Client: The target is an SMI1/KNR4 family protein from Bacillus: MINLPQIPHLHMNEPASDKHIKEAESQLNMVLPDAYKNLLKQTNGCSVGGDVLLYGTVDITERNATWEVQQYASGYVAIGDDGGGQVLLMRLVEEEKGMDC

The starting antibody Fv is: VH: EVQLQESGPSLVKPSQTLSLTCSVTGDSITSRAWSWIRKFPGNKLEYMGYILLVGYTRYHPSLKSRISITRDTSKNQHYLQLSSVTTEDTATYYCANRQLKYWGEGTLVTVSA VL: DIVLTQSPATLSVTPGDSVSLSCRASQSVKRPLHWYQQKSHESPRLLIKYASESLSGIPSRFSGSGSGTDFTLSINSVETEDFGMYFCQQDSSSPFTFGGGTKLEIK

This is the structural model for those sequences.
Amino acid sequence: MINLPQIPHLHMNEPASDKHIKEAESQLNMVLPDAYKNLLKQTNGCSVGGDVLLYGTVDITERNATWEVQQYASGYVAIGDDGGGQVLLMRLVEEEKGMDC
Amino acid sequence: EVQLQESGPSLVKPSQTLSLTCSVTGDSITSRAWSWIRKFPGNKLEYMGYILLVGYTRYHPSLKSRISITRDTSKNQHYLQLSSVTTEDTATYYCANRQLKYWGEGTLVTVSA
Amino acid sequence: DIVLTQSPATLSVTPGDSVSLSCRASQSVKRPLHWYQQKSHESPRLLIKYASESLSGIPSRFSGSGSGTDFTLSINSVETEDFGMYFCQQDSSSPFTFGGGTKLEIK
Repeated sequence: MINLPQIPHLHMNEPASDKHIKEAESQLNMVLPDAYKNLLKQTNGCSVGGDVLLYGTVDITERNATWEVQQYASGYVAIGDDGGGQVLLMRLVEEEKGMDC
Repeated sequence: EVQLQESGPSLVKPSQTLSLTCSVTGDSITSRAWSWIRKFPGNKLEYMGYILLVGYTRYHPSLKSRISITRDTSKNQHYLQLSSVTTEDTATYYCANRQLKYWGEGTLVTVSA
Repeated sequence: DIVLTQSPATLSVTPGDSVSLSCRASQSVKRPLHWYQQKSHESPRLLIKYASESLSGIPSRFSGSGSGTDFTLSINSVETEDFGMYFCQQDSSSPFTFGGGTKLEIK
């Protein structure tokens, strides 16, 4: 779990609703990791240090699709990126997800 | 600090293959996805394509029959090859990461008989 | 292909003016719309990512807004170092594309 109050230059959003989280899971066809859902309930995505974006529910489906994460990093979901070509991956709970690829 | 530098010939004849090298310092090329961009006379930019950490490539559809992006992890370099060039391929070529935060200095390649 | 149309093509201003540059997409790009500055003889420089996300090292006078198809880069109180080309770029849908650019020049 990320300790949000201690991160410099943190820009937070309103928390995600349970409905928006469930919609994101449905669009992704996966159960999102508990650690990431806990972050969404504190802030629906955030910007860290002016360089890292942690995805909110409005971004996560498209970012994973466009980066083709489930095709090339099966068993993971992208939860952010640094804008410089590095993607932050979080491991999925295998029993609750069908395996792609 | 990630730094990129393009190298290769500045003049290529029509019908030949344009070959460029991007040398990366300050990071391993296996840590990111890498791309090539070109800027035509008149300031038009084109995203040519990219290569992923596992070697998978995606190319602009108009270039797919002529383009190859490859890499050599032991040299920390990635490469652009564009075959069957014409004068319309004259441009400044940049290497960058896939999300275009880090850019090389650019190299002008002129295609002329 | 998503076409990004930037307007105006050229914008002539006096330092100290505040300006807005438009980028319109032929179909929705949601939020992955990014803004670049390119000065003469330099490589492009990322100013704003994801329509409105600021970056460390970029002056606060640069800001972005919009979503979907209609995006704006705003420069509050233009400085002499800001003159050059500005491009929008989308990586929401392959192939990734750039706008045609707006030239910001001294009046």

Consultant: Every structure, gain, loss and neutral effect described here is a computational estimate rather than a measurement.

Client: Numbering sequentially along each chain, what does VH K101→R do?

Consultant: It scores about level with the start, which remains the working design. In CDR-H3, either side chain forms a salt bridge with target D51 and rests against G83 and G84. Arginine adds a hydrogen bond to the target's D82 backbone, without a clear benefit.

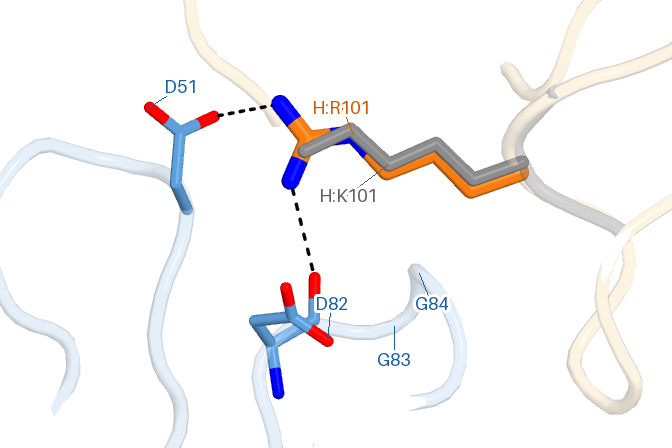
VH K101→R beside target D51, D82, G83 and G84, with the old side chain gray, the new one orange and target residues blue. In every panel, a dashed line is a polar contact in that particular model; some don't hold up in repeat predictions, and the text doesn't count them.

Client: What about VH Y56→L, VH K101→R and VL E53→I together?

Consultant: This mutant is predicted to bind better and becomes the working design. In CDR-L2, VL E53 only grazed target S47 and L53, whereas isoleucine settles against both and G50. In CDR-H2, VL's partner chain gives up a contact, as VH L56 leaves target Y72 and just brushes Q71. VH R101 again reaches the target's D82 backbone. Since that substitution was neutral alone, the new hydrophobic packing is a plausible cause, though neither of the other two is isolated.

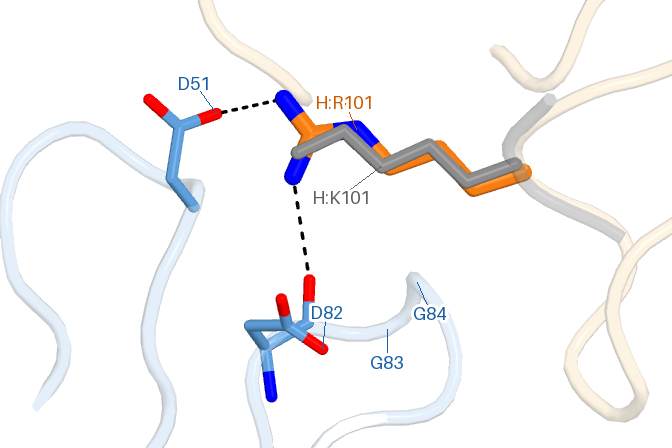
VH K101→R with target D51, D82, G83 and G84.

Client: How do VH L56→W, VH R101→K and VL Y50→E fare?

Consultant: Computed binding goes down, so they are dropped. VH W56 gains contact with target Q71 and Y72, while VH K101 loses the bond to target D82. VL Y50, in CDR-L2, hydrogen-bonded to target R63 and D81; glutamate loses both bonds and puts negative charge near D59. That may outweigh the tryptophan's added packing.

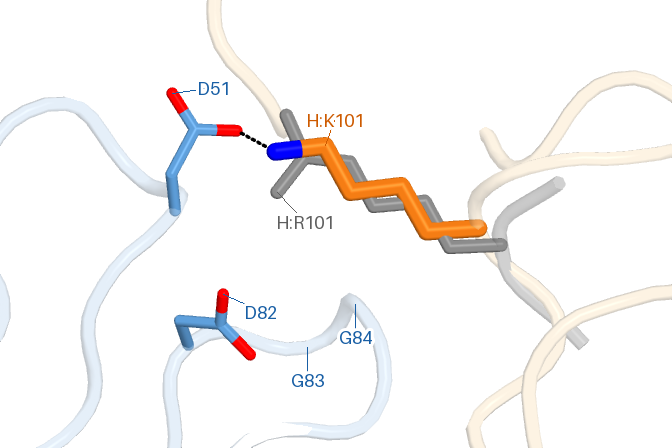
VH R101→K with target D51, D82, G83 and G84.

Client: And VH V54→P?

Consultant: It scores above the working design and is carried forward. This CDR-H2 valine lay against target Y72, while proline makes no consistent contact here, so the contacts don't explain the gain. Proline restricts the backbone and might steady a useful loop shape.

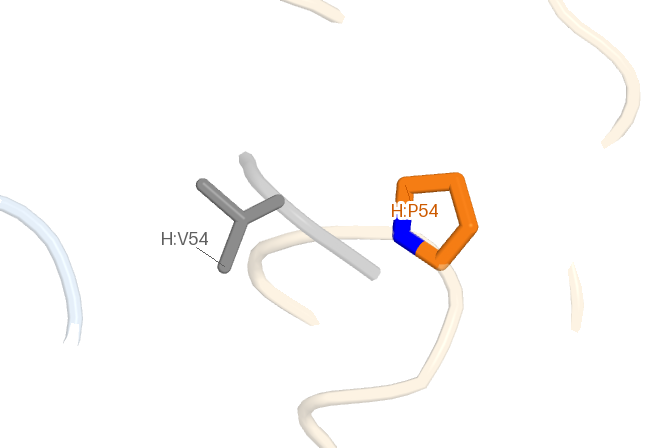
VH V54→P, with the old binder laid onto the new pose and no target residue near enough to draw.

Client: What happens with VH Q99→R, VH Y102→F and VL R31→E?

Consultant: The mutant is expected to be a far weaker binder and is set aside. It cannot be placed reliably, so only the old contacts offer clues. In CDR-H3, VH Q99 hydrogen-bonded to target D81 and the G85 backbone, and VH Y102 touched target G84. In CDR-L1, VL R31 paired with target D59. Arginine may not fit the glutamine's space, and glutamate could repel D59, but their effects can't be separated.

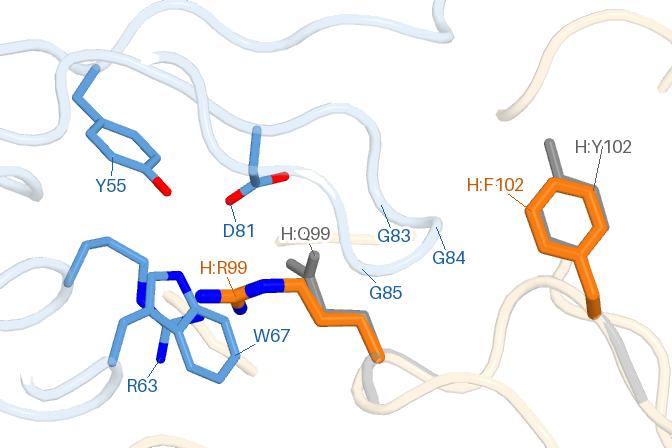
VH Q99→R and Y102→F laid onto the earlier pose, near target W67, D81, G83, G84 and G85.

Client: How about VH R32→K, VH R58→F and VL D91→S?

Consultant: That combination is computed to be strongly unfavorable, and the working design stands. The new pose is uncertain, but each original residue made a salt bridge: VH R32 in CDR-H1 with target D82, VH R58 in CDR-H2 with target E68, and VL D91 in CDR-L3 with target R63. Removing two of those charges and shortening the side chain that carries the third probably disrupts the pairing.

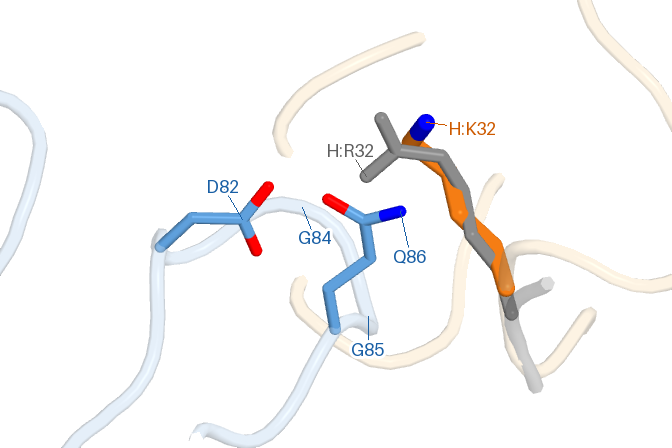
VH R32→K laid onto the earlier pose, near target D82, G84, G85 and Q86.

Client: What comes of VH R98→W, VL P32→D and VL Y50→V?

Consultant: The mutant scores far below the working design and is not kept. VH W98, in CDR-H3, lies against target W67 as arginine did. In CDR-L1, VL D32 adds a salt bridge to proline's contact with target R63, but sits near the like-charged E62. VL V50 loses tyrosine's bonds to target R63 and D81 and scarcely reaches L53. Both repulsion and the missing tyrosine could contribute.

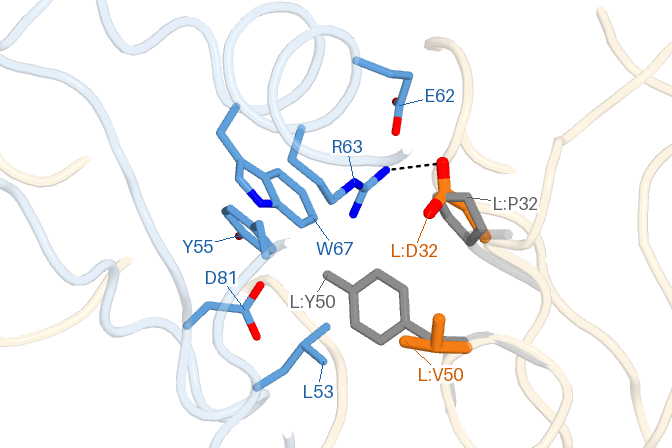
VL Y50→V and P32→D with target L53, E62, R63 and D81.

Client: And VL S56→I alone?

Consultant: It is predicted to bind worse, so serine stays. This CDR-L2 hydroxyl hydrogen-bonds to target D51. Isoleucine offers a nonpolar contact with target G49 instead, apparently a poor exchange.

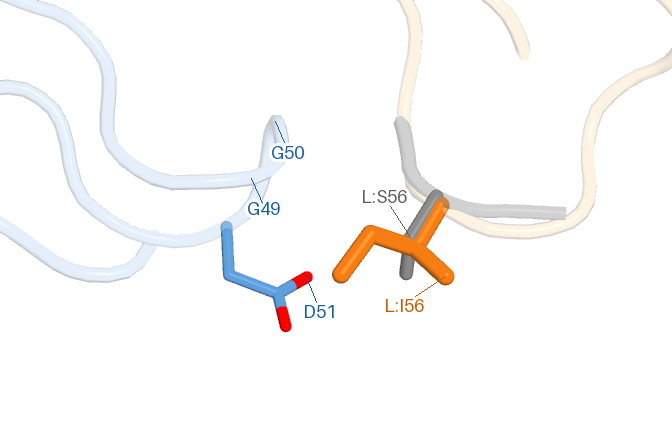
VL S56→I with target G49, G50 and D51.

Client: What does VH Q99→S do?

Consultant: Computed binding falls sharply, and glutamine is retained. Serine still touches target W67 but loses the contact with G83 and the hydrogen bonds to D81 and the G85 backbone. VH R32 also loses packing against target G84 and G85. Polarity alone seems insufficient without glutamine's reach.

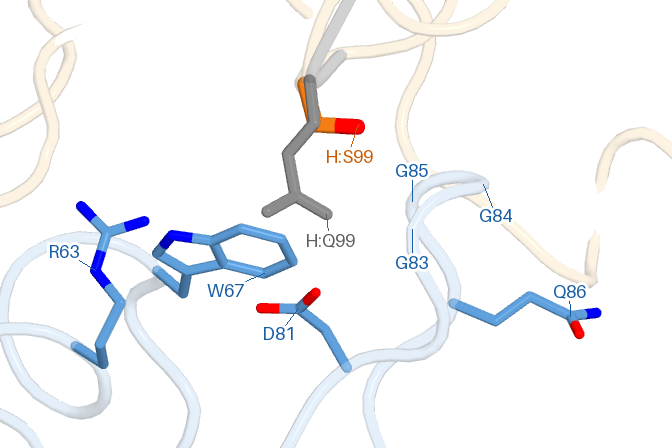
VH Q99→S with target W67, D81, G83, G84 and G85.

Client: What about VL Y50→L, VL S56→H and VL S92→Q?

Consultant: This mutant is predicted to bind far worse and is discarded, with no dependable pose to inspect. All three original residues made hydrogen bonds: VL Y50 to target R63 and D81, VL S56 to target D51, and VL S92, through its CDR-L3 backbone, to target T66. Leucine cannot replace tyrosine's hydroxyl, which may be part of the cause.

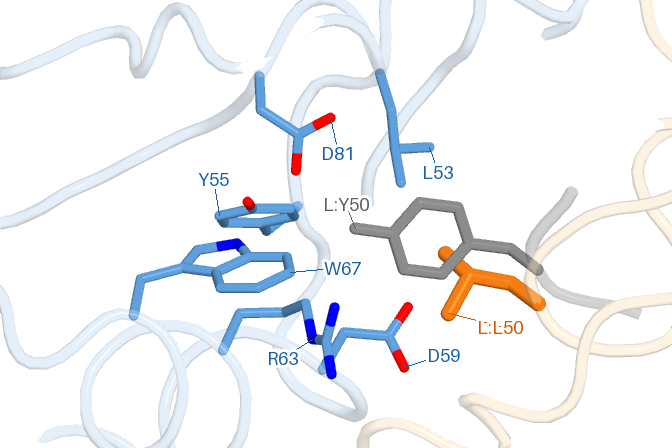
VL Y50→L with target L53, D59, R63 and D81.

Client: How does VH R101→Y compare?

Consultant: It is computed to be unfavorable, so arginine remains. Tyrosine lies along target G83 to G85 but gives up the D51 salt bridge and the D82 backbone bond, and VH Q99 loses its bond to target D81. Since lysine and arginine scored alike, positive charge appears to be what matters here.

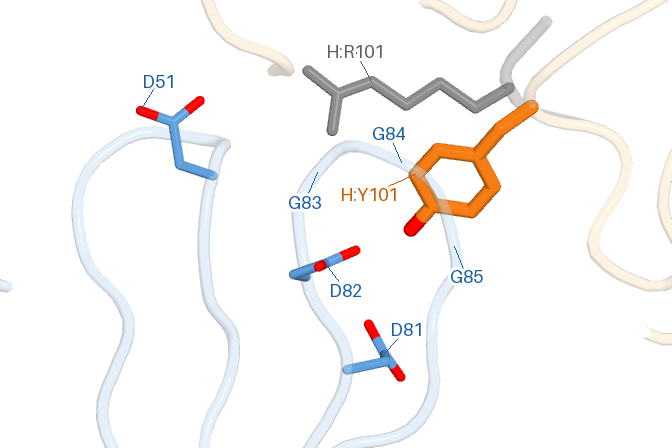
VH R101→Y with target D51, D81, D82 and G83 to G85.

Client: And VL P32→E?

Consultant: The mutant is expected to be a much weaker binder, so proline stays. Proline rests against target R63, while the glutamate's placement is unresolved. As suspected for aspartate, an acid here may be repelled by target E62, or the loop may depend on proline's shape.

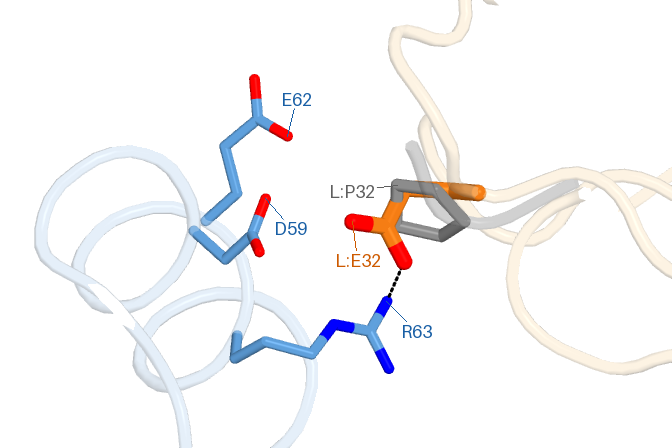
VL P32→E with target D59, E62 and R63.

Client: What happens with VH R98→F?

Consultant: Computed binding goes up, and the substitution joins the working design. Arginine touched target W67 without forming a salt bridge, whereas phenylalanine covers both T66 and W67 on the helix. Elsewhere, VH R32 gains a hydrogen bond to target Q86, though some packing is lost. An aromatic ring seems to suit this patch. Tryptophan came with two other substitutions, so its own effect is unknown.

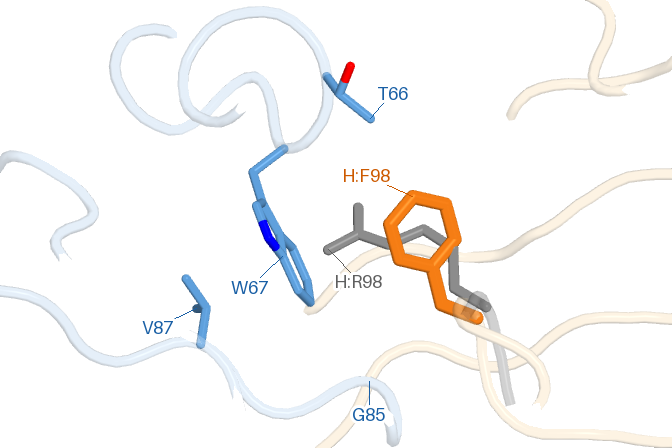
VH R98→F with target T66, W67, G85 and V87.

Client: How about VH P54→S?

Consultant: It scores below the working design, which keeps proline. In this background both residues touch target Y72, so that contact doesn't explain the drop. Proline's advantage over both valine and serine is consistent with a benefit from a constrained backbone.

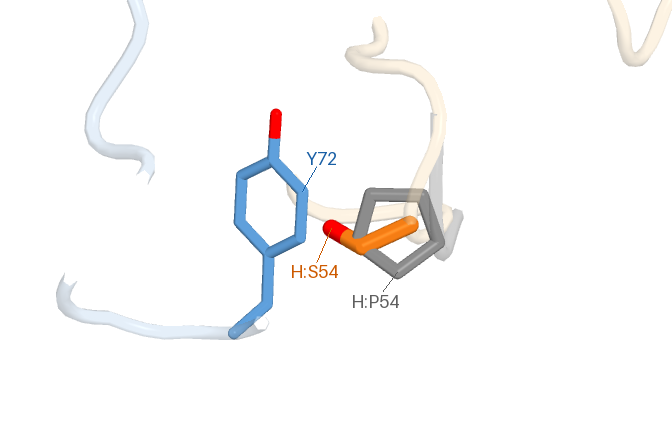
VH P54→S with target Y72.

Client: What does VH Q99→S do with VH F98 in place?

Consultant: It is again predicted to bind far worse and is left out. Serine finds a hydrogen bond to the target's G83 backbone but loses those to D81 and G85, and VH R32 loses its bond to target Q86. The shorter side chain apparently cannot sustain this network in either background.

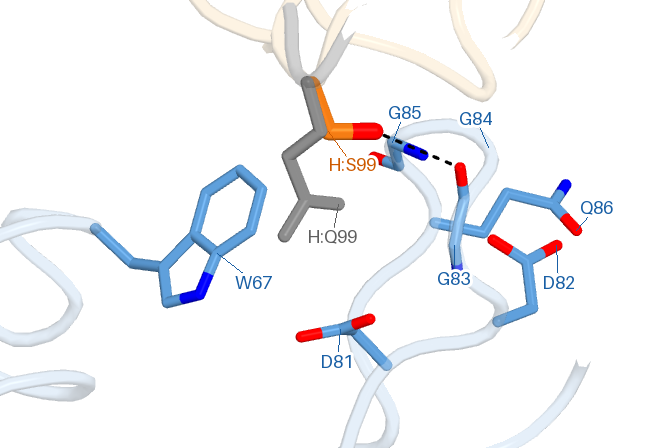
VH Q99→S with target D81, G83, G85 and Q86.

Client: Which design comes out best overall?

Consultant: The one carrying VH V54→P, Y56→L, R98→F and K101→R, plus VL E53→I. It is predicted to bind far better than the start, with moderate confidence in the modelled interface. Its sequence is: VH: EVQLQESGPSLVKPSQTLSLTCSVTGDSITSRAWSWIRKFPGNKLEYMGYILLPGLTRYHPSLKSRISITRDTSKNQHYLQLSSVTTEDTATYYCANFQLRYWGEGTLVTVSA VL: DIVLTQSPATLSVTPGDSVSLSCRASQSVKRPLHWYQQKSHESPRLLIKYASISLSGIPSRFSGSGSGTDFTLSINSVETEDFGMYFCQQDSSSPFTFGGGTKLEIK

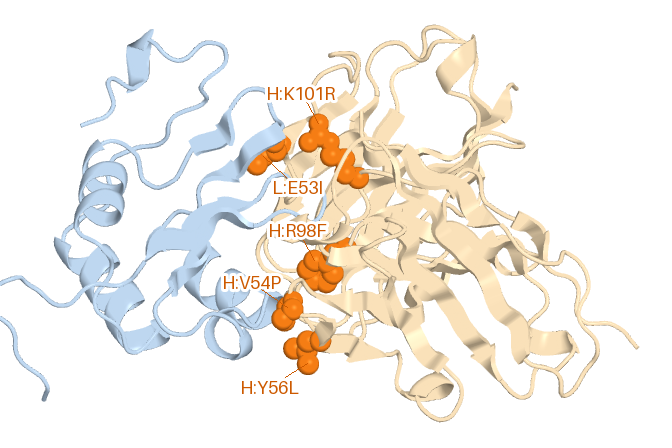
The final complex, with the target pale blue, the binder pale orange and side chains that differ from the start as orange spheres.

Client: So what does this target want from a binder?

Consultant: The predictions favor polar partners for the target's D81 to Q86 stretch, whose glycines leave backbone accessible. Glutamine at VH 99 and a positive charge at VH 101, facing target D51, have direct support from single substitutions, as does the serine hydroxyl at VL 56.

They also favor phenylalanine at VH 98 against target T66 and W67, and proline at VH 54. Isoleucine at VL 53, leucine at VH 56, tyrosine at VL 50 and the salt bridges from VH R32, VH R58, VL R31 and VL D91 look worth keeping, though their evidence comes from combined substitutions.

The predictions argue against placing acids near target D59 and E62, shortening VH Q99, or trading the polar contacts with target D51 for packing alone.